The target is a DUF3085 domain-containing protein from Kosakonia, possibly just one domain of it. The modelled site spans several β-strands, their neighboring loops and a short stretch of helix.

Target sequence: MFGKKTFTAVCVKRLNEDEVLTLGVGDDAHDPQHFFIIGRFDEDDLAIDECIGFQSDDTAYELAAAIEAVTLSVDTLTIRLNEAAAHQAGYREYCAKISAVQNSGELKTALLELFAGSKVRLQL

The starting binder was a nanobody (VHH): QLQLVESGGGLVQAGGSMRLSCAASRNLRFYDRGWHRQAPGKQRELVAKIGYRSTEYADSVKGRFTISRDNTKNTVYLQMNSLKVEDTAVYYCAAESPIFGLRYWGQGTQVTVSS

Computed backbone of the complex, before any changes:
């Protein structure tokens, strides 16, 4: 059974370039020790969830269709991975404490864009 | 573990052409892919970078080199034309996340341009 990884985020970065949507959450803006990145690029031949990738400091690359649920509260952002992705990452959940992040109010809009049409359960 | 594997290097005469390939072990569609080179005694420098729909080239190779990607094969290519002796270097492929500056390198392939 894989556990939960918790870290204090100081940085939320959002990027939309060349129709690639990317959201990064990390404990430093330039050289994070702990982080995760969620990216999306829609392709006609792929199911929506296959167009969404998850990467963390534990995976070294994106895992497609890896996310089962996302929970956003006033002070945390939790990403729950499905069982296959958890096996690769070593954790079932990534929990970022976001109370110190100045632009955390942008997270709800960013997550709605990233997961539009997805089967991922969102509790925002 | 992500692996980047270069191929296609070797010896070529000035004015000739060569194509380098870099295969990734995983799909990297969210990453910028690129080529850097390092000549003896020099710092590693960017040669070409390709995002999903954008490209960037060092001034010294513009018009001679072309980068392309085939996402169905997880591979990027560097077509090098009109090669010069000063293009001699070890060429490294790279994958770089646009967020946090995360970067992964291949082991490098030697390109030698003889006059």
């Amino acid at each position: 059974m894989f556990g939960k990884k918790t870290f204090t985020a100081v940085c939320v970065k959002r990027l939309n370039e060349d129709e690639v949507l990317t959201l990064g959450v990390g404990d430093d803006a330039h050289d994070p020790q702990h982080f995760f990145i969620i990216g999306r690029f829609d392709e006609d031949d792929l199911a929506i969830d296959e167009c969404i990738g998850f990467q963390s400091d534990d995976t070294a690359y994106e895992l497609a269709a890896a996310i089962e649920a996302v929970t956003l509260s006033v002070d945390t952002l939790t990403i729950r991975l499905n069982e296959a992705a958890a096996h690769q990452a070593g954790y079932r959940e990534y929990c970022a404490k976001i109370s110190a992040v100045q632009n955390s109010g942008e997270l709800k809009t960013a997550l709605l864009e990233l997961f539009a049409g997805s089967k991922v359960r969102l509790q925002l | 573990q992500l692996q980047l594997v270069e191929s296609g290097g070797g010896l070529v005469q000035a004015g000739g052409s060569m194509r380098l390939s870099c295969a990734a072990s995983r799909n990297l569609r969210f990453y910028d892919r690129g080529w850097h080179r390092q000549a003896p005694g020099k710092q590693r420098e960017l040669v070409a970078k390709i995002g999903y729909r954008s490209t960037e080239y060092a001034d010294s190779v513009k018009g001679r080199f072309t980068i392309s990607r085939d996402n169905t094969k997880n591979t990027v290519y560097l077509q090098m034309n009109s090669l010069k002796v000063e293009d001699t270097a070890v060429y490294y492929c790279a994958a770089e996340s646009p967020i946090f500056g995360l970067r992964y390198w291949g082991q490098g392939t030697q390109v030698t341009v003889s006059s």

Residues are numbered sequentially along each chain, not by an antibody scheme. All structures and binding effects here were computed, so treat them as plausible estimates rather than measurements.

Trial 1 made F100D in the binder's CDR3. The starting design could not be placed reliably on the target, so none of its residues had assignable contacts. The mutation was computed to be unfavorable, and the variant's placement was uncertain too. Trading an aromatic ring for a small charged group may have removed useful nonpolar surface.

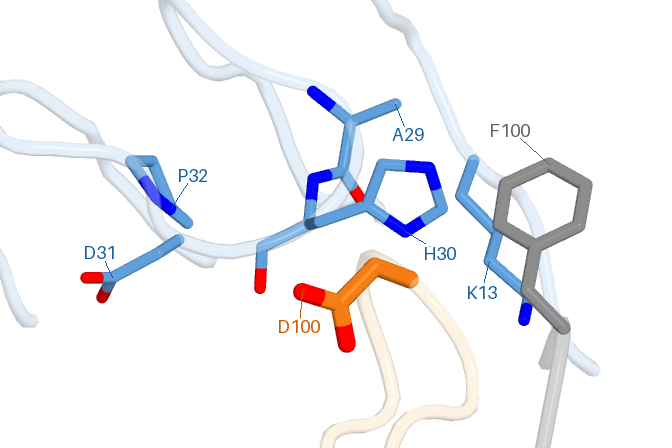
F100D near target K13, A29, H30, D31 and P32, with the old binder overlaid on the new pose (old side chain gray, new one orange, target residues blue). Here and below, any dashes link polar atoms that lie close in one sampled model; the text goes by what most predictions agree on, which may be fewer bonds.

Trial 2 combined two CDR3 mutations, F100E/Y104F. Predicted binding was weaker than for the start, again without a dependable pose. A second acid at position 100 echoed the first trial, but the removal of the tyrosine hydroxyl at 104 could also have mattered.

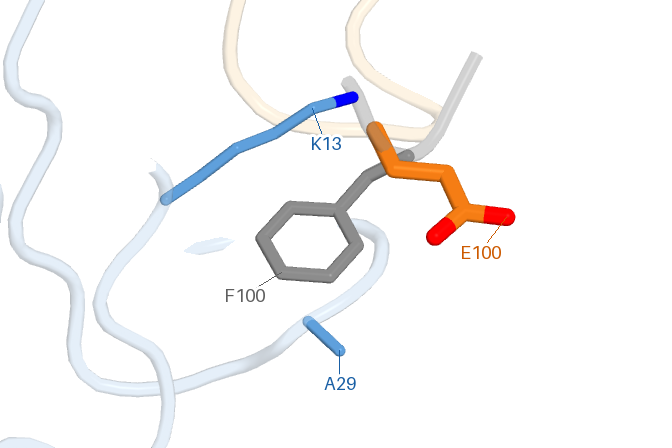
F100E near target K13 and A29, with the old binder overlaid on the new pose.

Trial 3, Y104R, replaced that CDR3 tyrosine with a long, positively charged side chain. It was predicted to be tolerated, and the start remained the running best. No settled binding mode emerged to explain why.

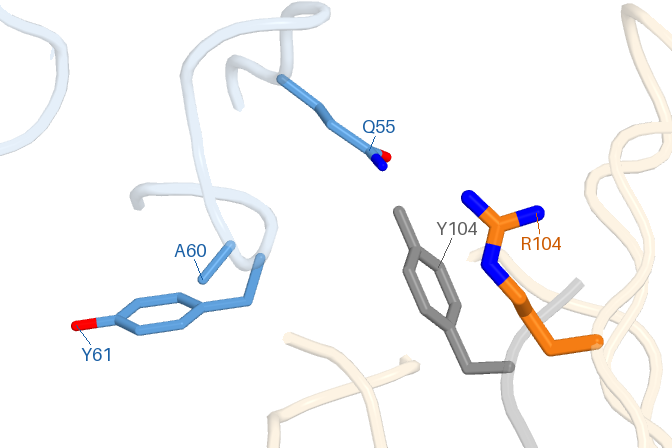
Y104R with target Q55, A60 and Y61.

Trial 4 made two aliphatic residues polar with L28K/I99Q, in CDR1 and CDR3 respectively. Predicted binding was about the same, so neither was kept. This variant did adopt a credible pose, with binder K28 against target Y61. Binder Q99 touched target L15, T22, G24 and I37, and hydrogen-bonded to T22 and the K13 backbone. Those contacts did not translate into a computed advantage.

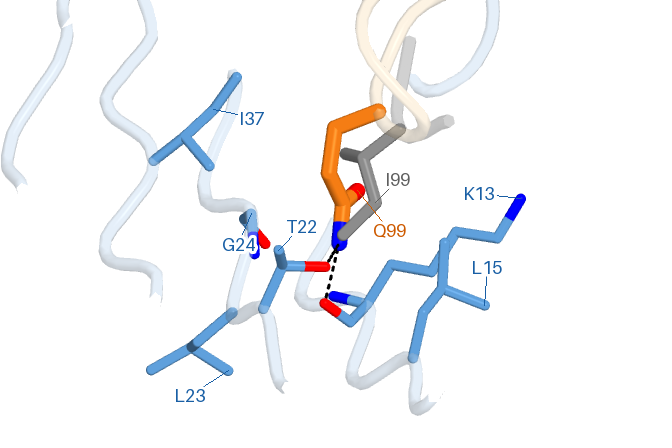
I99Q among target K13, L15, T22, L23, G24 and I37.

In trial 5, P98S removed a proline from CDR3. The change was computed to be neutral and was set aside. Serine allows more backbone freedom, but the placement stayed too uncertain to show any consequence at the interface.

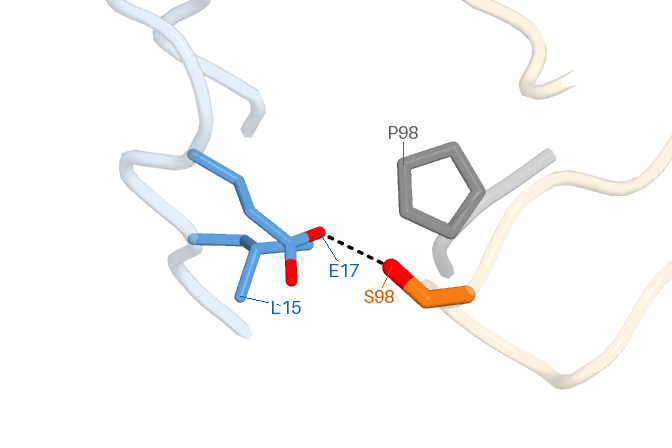
P98S beside target L15 and E17.

Trial 6 put a small, uncharged polar residue in place of the CDR3 phenylalanine with F100S. It was predicted to diminish binding and gave no trustworthy contacts. Because serine also failed, negative charge alone probably did not explain the earlier losses.

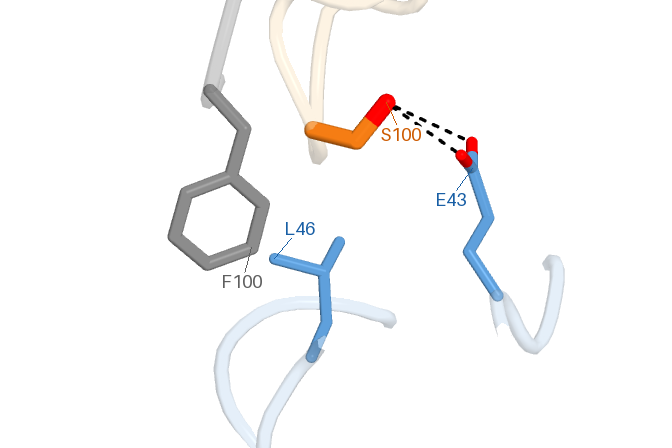
F100S near target E43 and L46, with the old binder overlaid on the new pose.

Trial 7 moved to CDR2, where S54I exchanged a small hydroxyl side chain for a branched hydrocarbon. Predicted binding was essentially unchanged, and serine stayed. The complex was still too ill-defined to interpret.

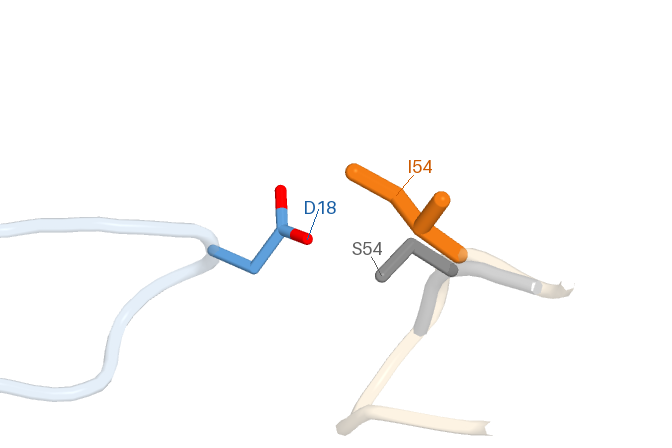
S54I next to target D18.

Trial 8, F100I, kept position 100 hydrophobic while removing its ring. The result was a predicted loss, with the pose unresolved. Greasiness alone seemed insufficient, suggesting that the size or flat shape of phenylalanine mattered.

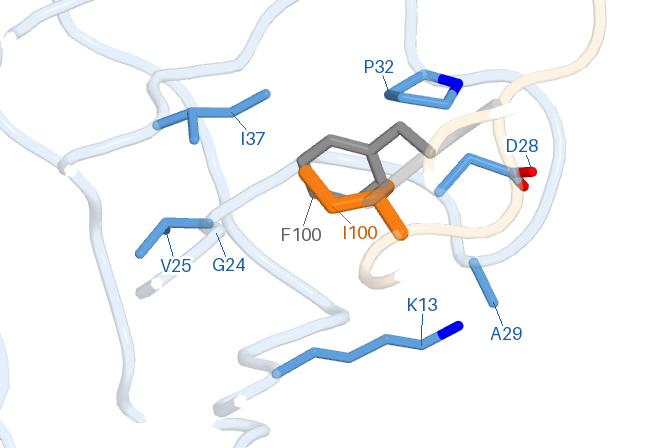
F100I among target K13, G24, V25, D28, A29, P32 and I37.

Trial 9 replaced two adjacent CDR3 hydrophobes with polar residues, I99D/F100N. The pair was predicted to be damaging, and no reliable complex formed in the model. Losing F100 could have been enough, so the effect of D99 remained unknown.

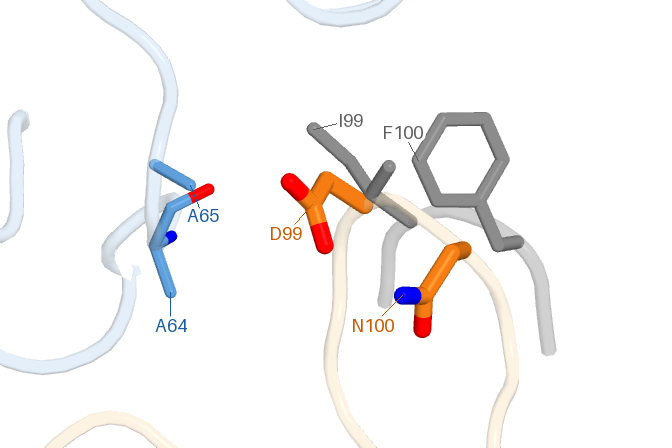
I99D/F100N near target A64 and A65, with the old binder overlaid on the new pose.

Trial 10, R29Q/Y104F, removed a positive charge from CDR1 and a hydroxyl from CDR3. Predicted binding weakened, and the start was retained. Losing an arginine might hurt against this acidic target, but there were no dependable contacts to check, and neither mutation was tested alone.

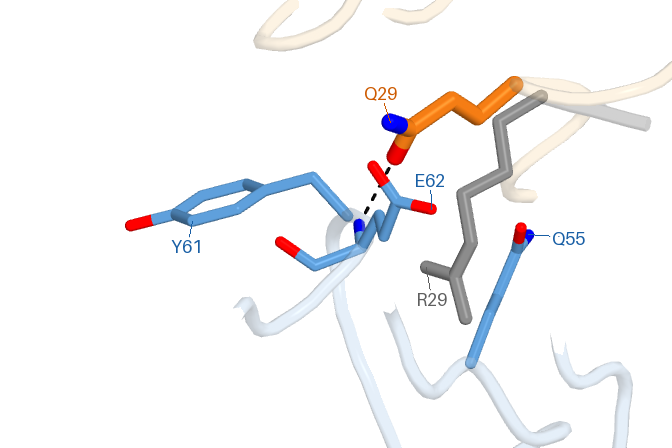
R29Q near target Q55, Y61 and E62, with the old binder overlaid on the new pose.

Trial 11 changed the CDR1 leucine to histidine, L28H. This was predicted to boost binding greatly, and the variant became the running best. The nanobody now had a well-defined pose, with its H28 against target Y61. Contact between the two rings may have helped, although it hardly explained so large a change.

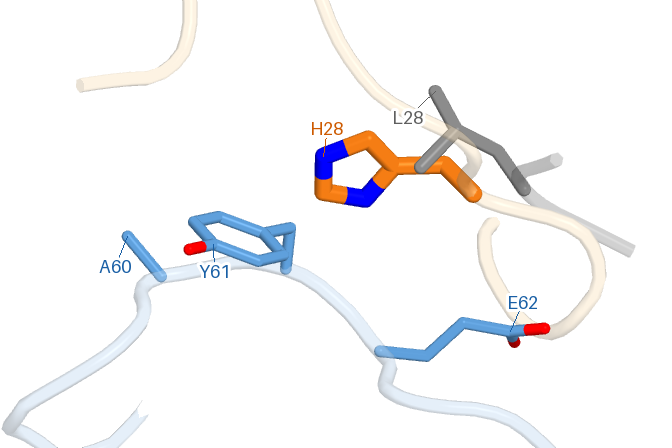
L28H with target A60, Y61 and E62.

Trial 12 made F100A in the H28 design. Here binder F100 lay against target C11, K13, G24, V25, P32, F35 and I37, a largely nonpolar patch. The mutation was computed to be strongly unfavorable, and the defined pose was lost. A methyl group presumably could not fill the space the ring had occupied, consistent with every earlier replacement at this position.

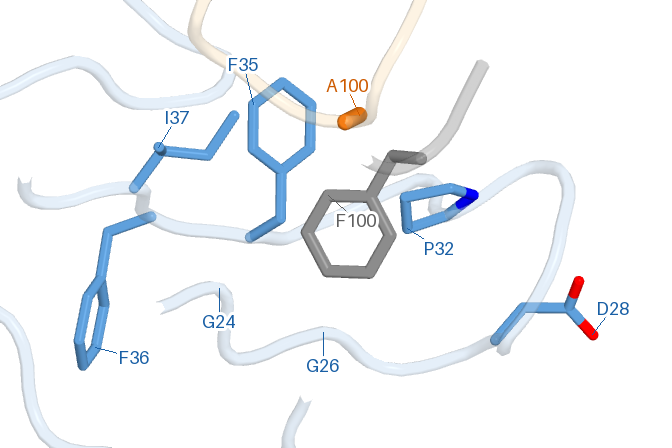
F100A overlaid on the earlier design's pose, near target G24, P32, F35 and I37.

Trial 13 was Y52P in CDR2. The tyrosine had rested on target V20 and F41, hydrogen-bonded to E43 and the D42 backbone, and used its own backbone to bond to D18. Predicted binding was weaker. Proline still touched V20 and F41 but made none of those hydrogen bonds, a likely cost of having neither a hydroxyl nor a backbone NH. Binder R29 also shifted, giving up its salt bridge to target E62 for one to E43.

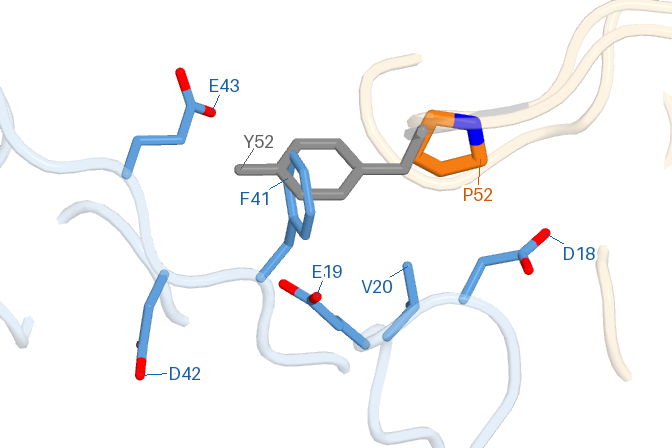
Y52P with target D18, E19, V20, F41, D42 and E43.

Trial 14 introduced two lysines, R53K/G101K. In CDR2, R53 had formed salt bridges with target E19 and E43 and a backbone hydrogen bond to D18, while G101 in CDR3 had no consistent partner. The pair was predicted to be advantageous and joined H28 in the running best.

Binder K53 kept the D18 bond and contact with E19, though both salt bridges disappeared. Binder K101 added a backbone-to-backbone hydrogen bond with target H30. Nearby, the binder's I99 backbone bonded to target K13, and its F100 reached target A29. Better seating of CDR3 was a plausible cause, but the two mutations' contributions could not be separated.

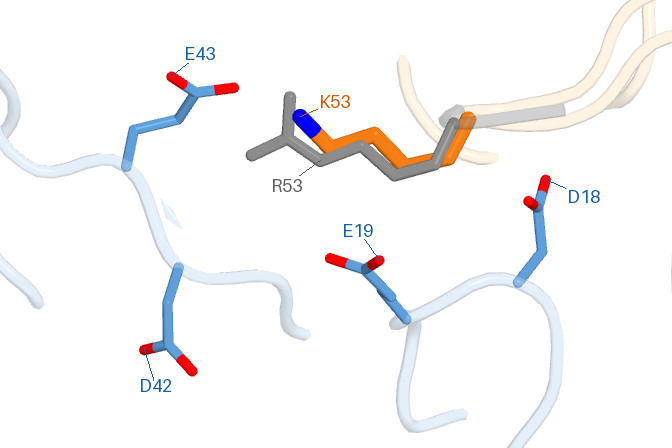
R53K with target D18, E19, D42 and E43.

Trial 15 made Y52S, replacing a ring that now touched target E19, V20 and F41 while the residue hydrogen-bonded to D18, D42 and E43. A large predicted loss followed, and the binder could no longer be placed with confidence. Serine has a hydroxyl and a backbone NH, so tyrosine's reach and bulk probably mattered too. Proline's milder loss may have reflected the nonpolar contact it preserved.

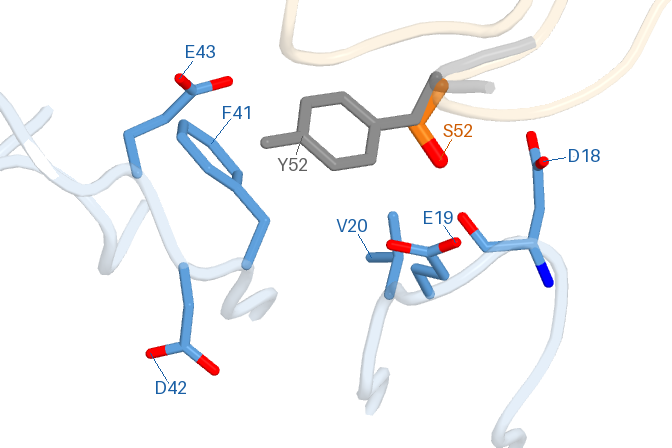
Y52S overlaid on the earlier design's pose, near target D18, E19, V20, F41, D42 and E43.

Trial 16 tested H28R, where the histidine lay against target A60 and Y61. It was predicted to be severely damaging. Arginine kept both contacts and even added hydrogen bonds to target Q55 and the A60 backbone, while binder L2 lost touch with A60 and binder F100 with A29. Accommodating a long charged group may have been costly, but the contacts did not account for the size of the loss.

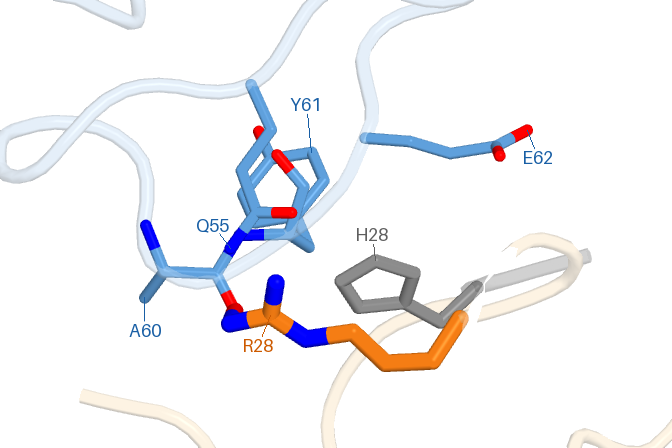
H28R with target Q55, A60, Y61 and E62.

Trial 17, K53H, altered the CDR2 lysine that touched target E19 and bonded through its backbone to D18. Predicted binding was much weaker, and the pose became uncertain. Histidine is shorter than lysine or arginine and mostly uncharged at neutral pH, so it probably suited this acidic loop less well.

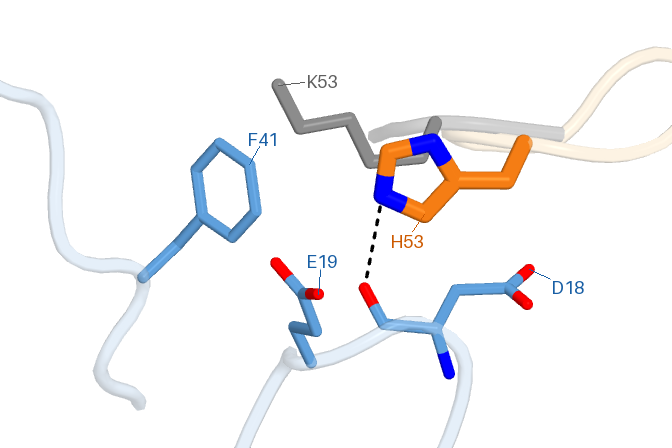
K53H beside target D18, E19 and F41.

Trial 18 made F30L in CDR1, where the ring had covered target I37, G39, G53 and E62. The swap was predicted to be tolerated, with no real gain, so F30 stayed. Leucine kept the last three contacts and exchanged I37 for F41. Glycines leave room on a strand's surface, and apparently either hydrophobe could occupy it.

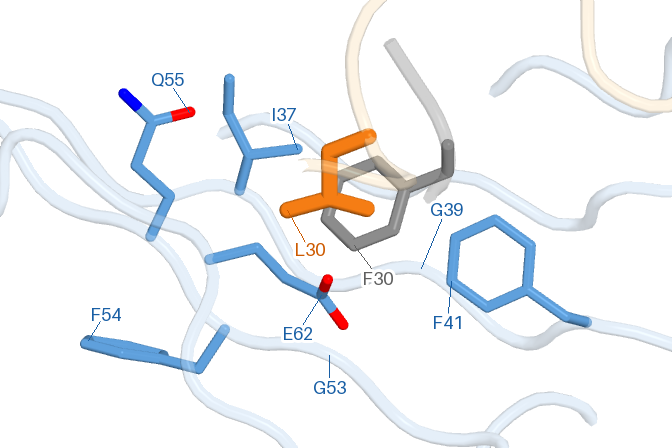
F30L among target I37, G39, F41, G53 and E62.

Trial 19, H28L, restored the original leucine in place of the histidine that touched target A60 and Y61. It was computed to be highly favorable and became the running best. Leucine touched only Y61, but its neighbors gained contacts: binder N27 with target E62, and binder F30 with target V20 and R40. CDR1 may therefore have settled more snugly. Opposite swaps at position 28 had now each given a large predicted gain, once without K53/K101 and once with them. That suggested dependence on the rest of the binder, though the contacts did not establish a mechanism.

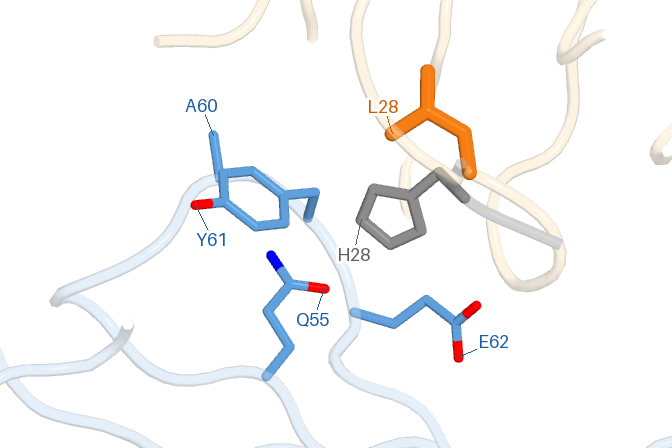
H28L with target Q55, A60, Y61 and E62.

That design was the best overall: QLQLVESGGGLVQAGGSMRLSCAASRNLRFYDRGWHRQAPGKQRELVAKIGYKSTEYADSVKGRFTISRDNTKNTVYLQMNSLKVEDTAVYYCAAESPIFKLRYWGQGTQVTVSS

It differed from the start only by R53K/G101K, yet had far stronger predicted binding and a confidently modelled interface involving all three CDRs.

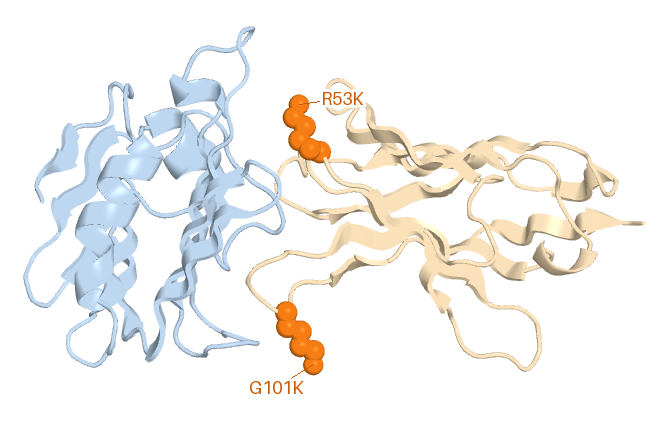
The whole final complex, with the target pale blue, the binder pale orange and the side chains that differ from the start as orange spheres.

Taken together, the predictions favored two aromatic anchors on the binder. One was F100, on the nonpolar patch around target V25, P32, F35 and I37, with binder I99 and L102 packing alongside. The other was Y52, which covered target V20 and F41 while hydrogen-bonding to the surrounding acidic loops. They also favored a long, positive side chain at binder position 53, near target D18 and E19. The best design paired lysine there with K101, whose backbone bonded to target H30.

In CDR1, the preferred arrangement had L28 against target Y61 once both lysines were present, R29 in a salt bridge with target E62, and phenylalanine or leucine at position 30 over target G39 and G53. Binder positions 54, 98 and 104 each accepted a substitution, but only before a reliable pose existed, which was weak evidence of freedom there.

The predictions argued against small, polar or aliphatic replacements for F100, proline or serine at 52, histidine at 53 and arginine at 28. As that arginine showed, extra hydrogen bonds alone did not ensure stronger predicted binding.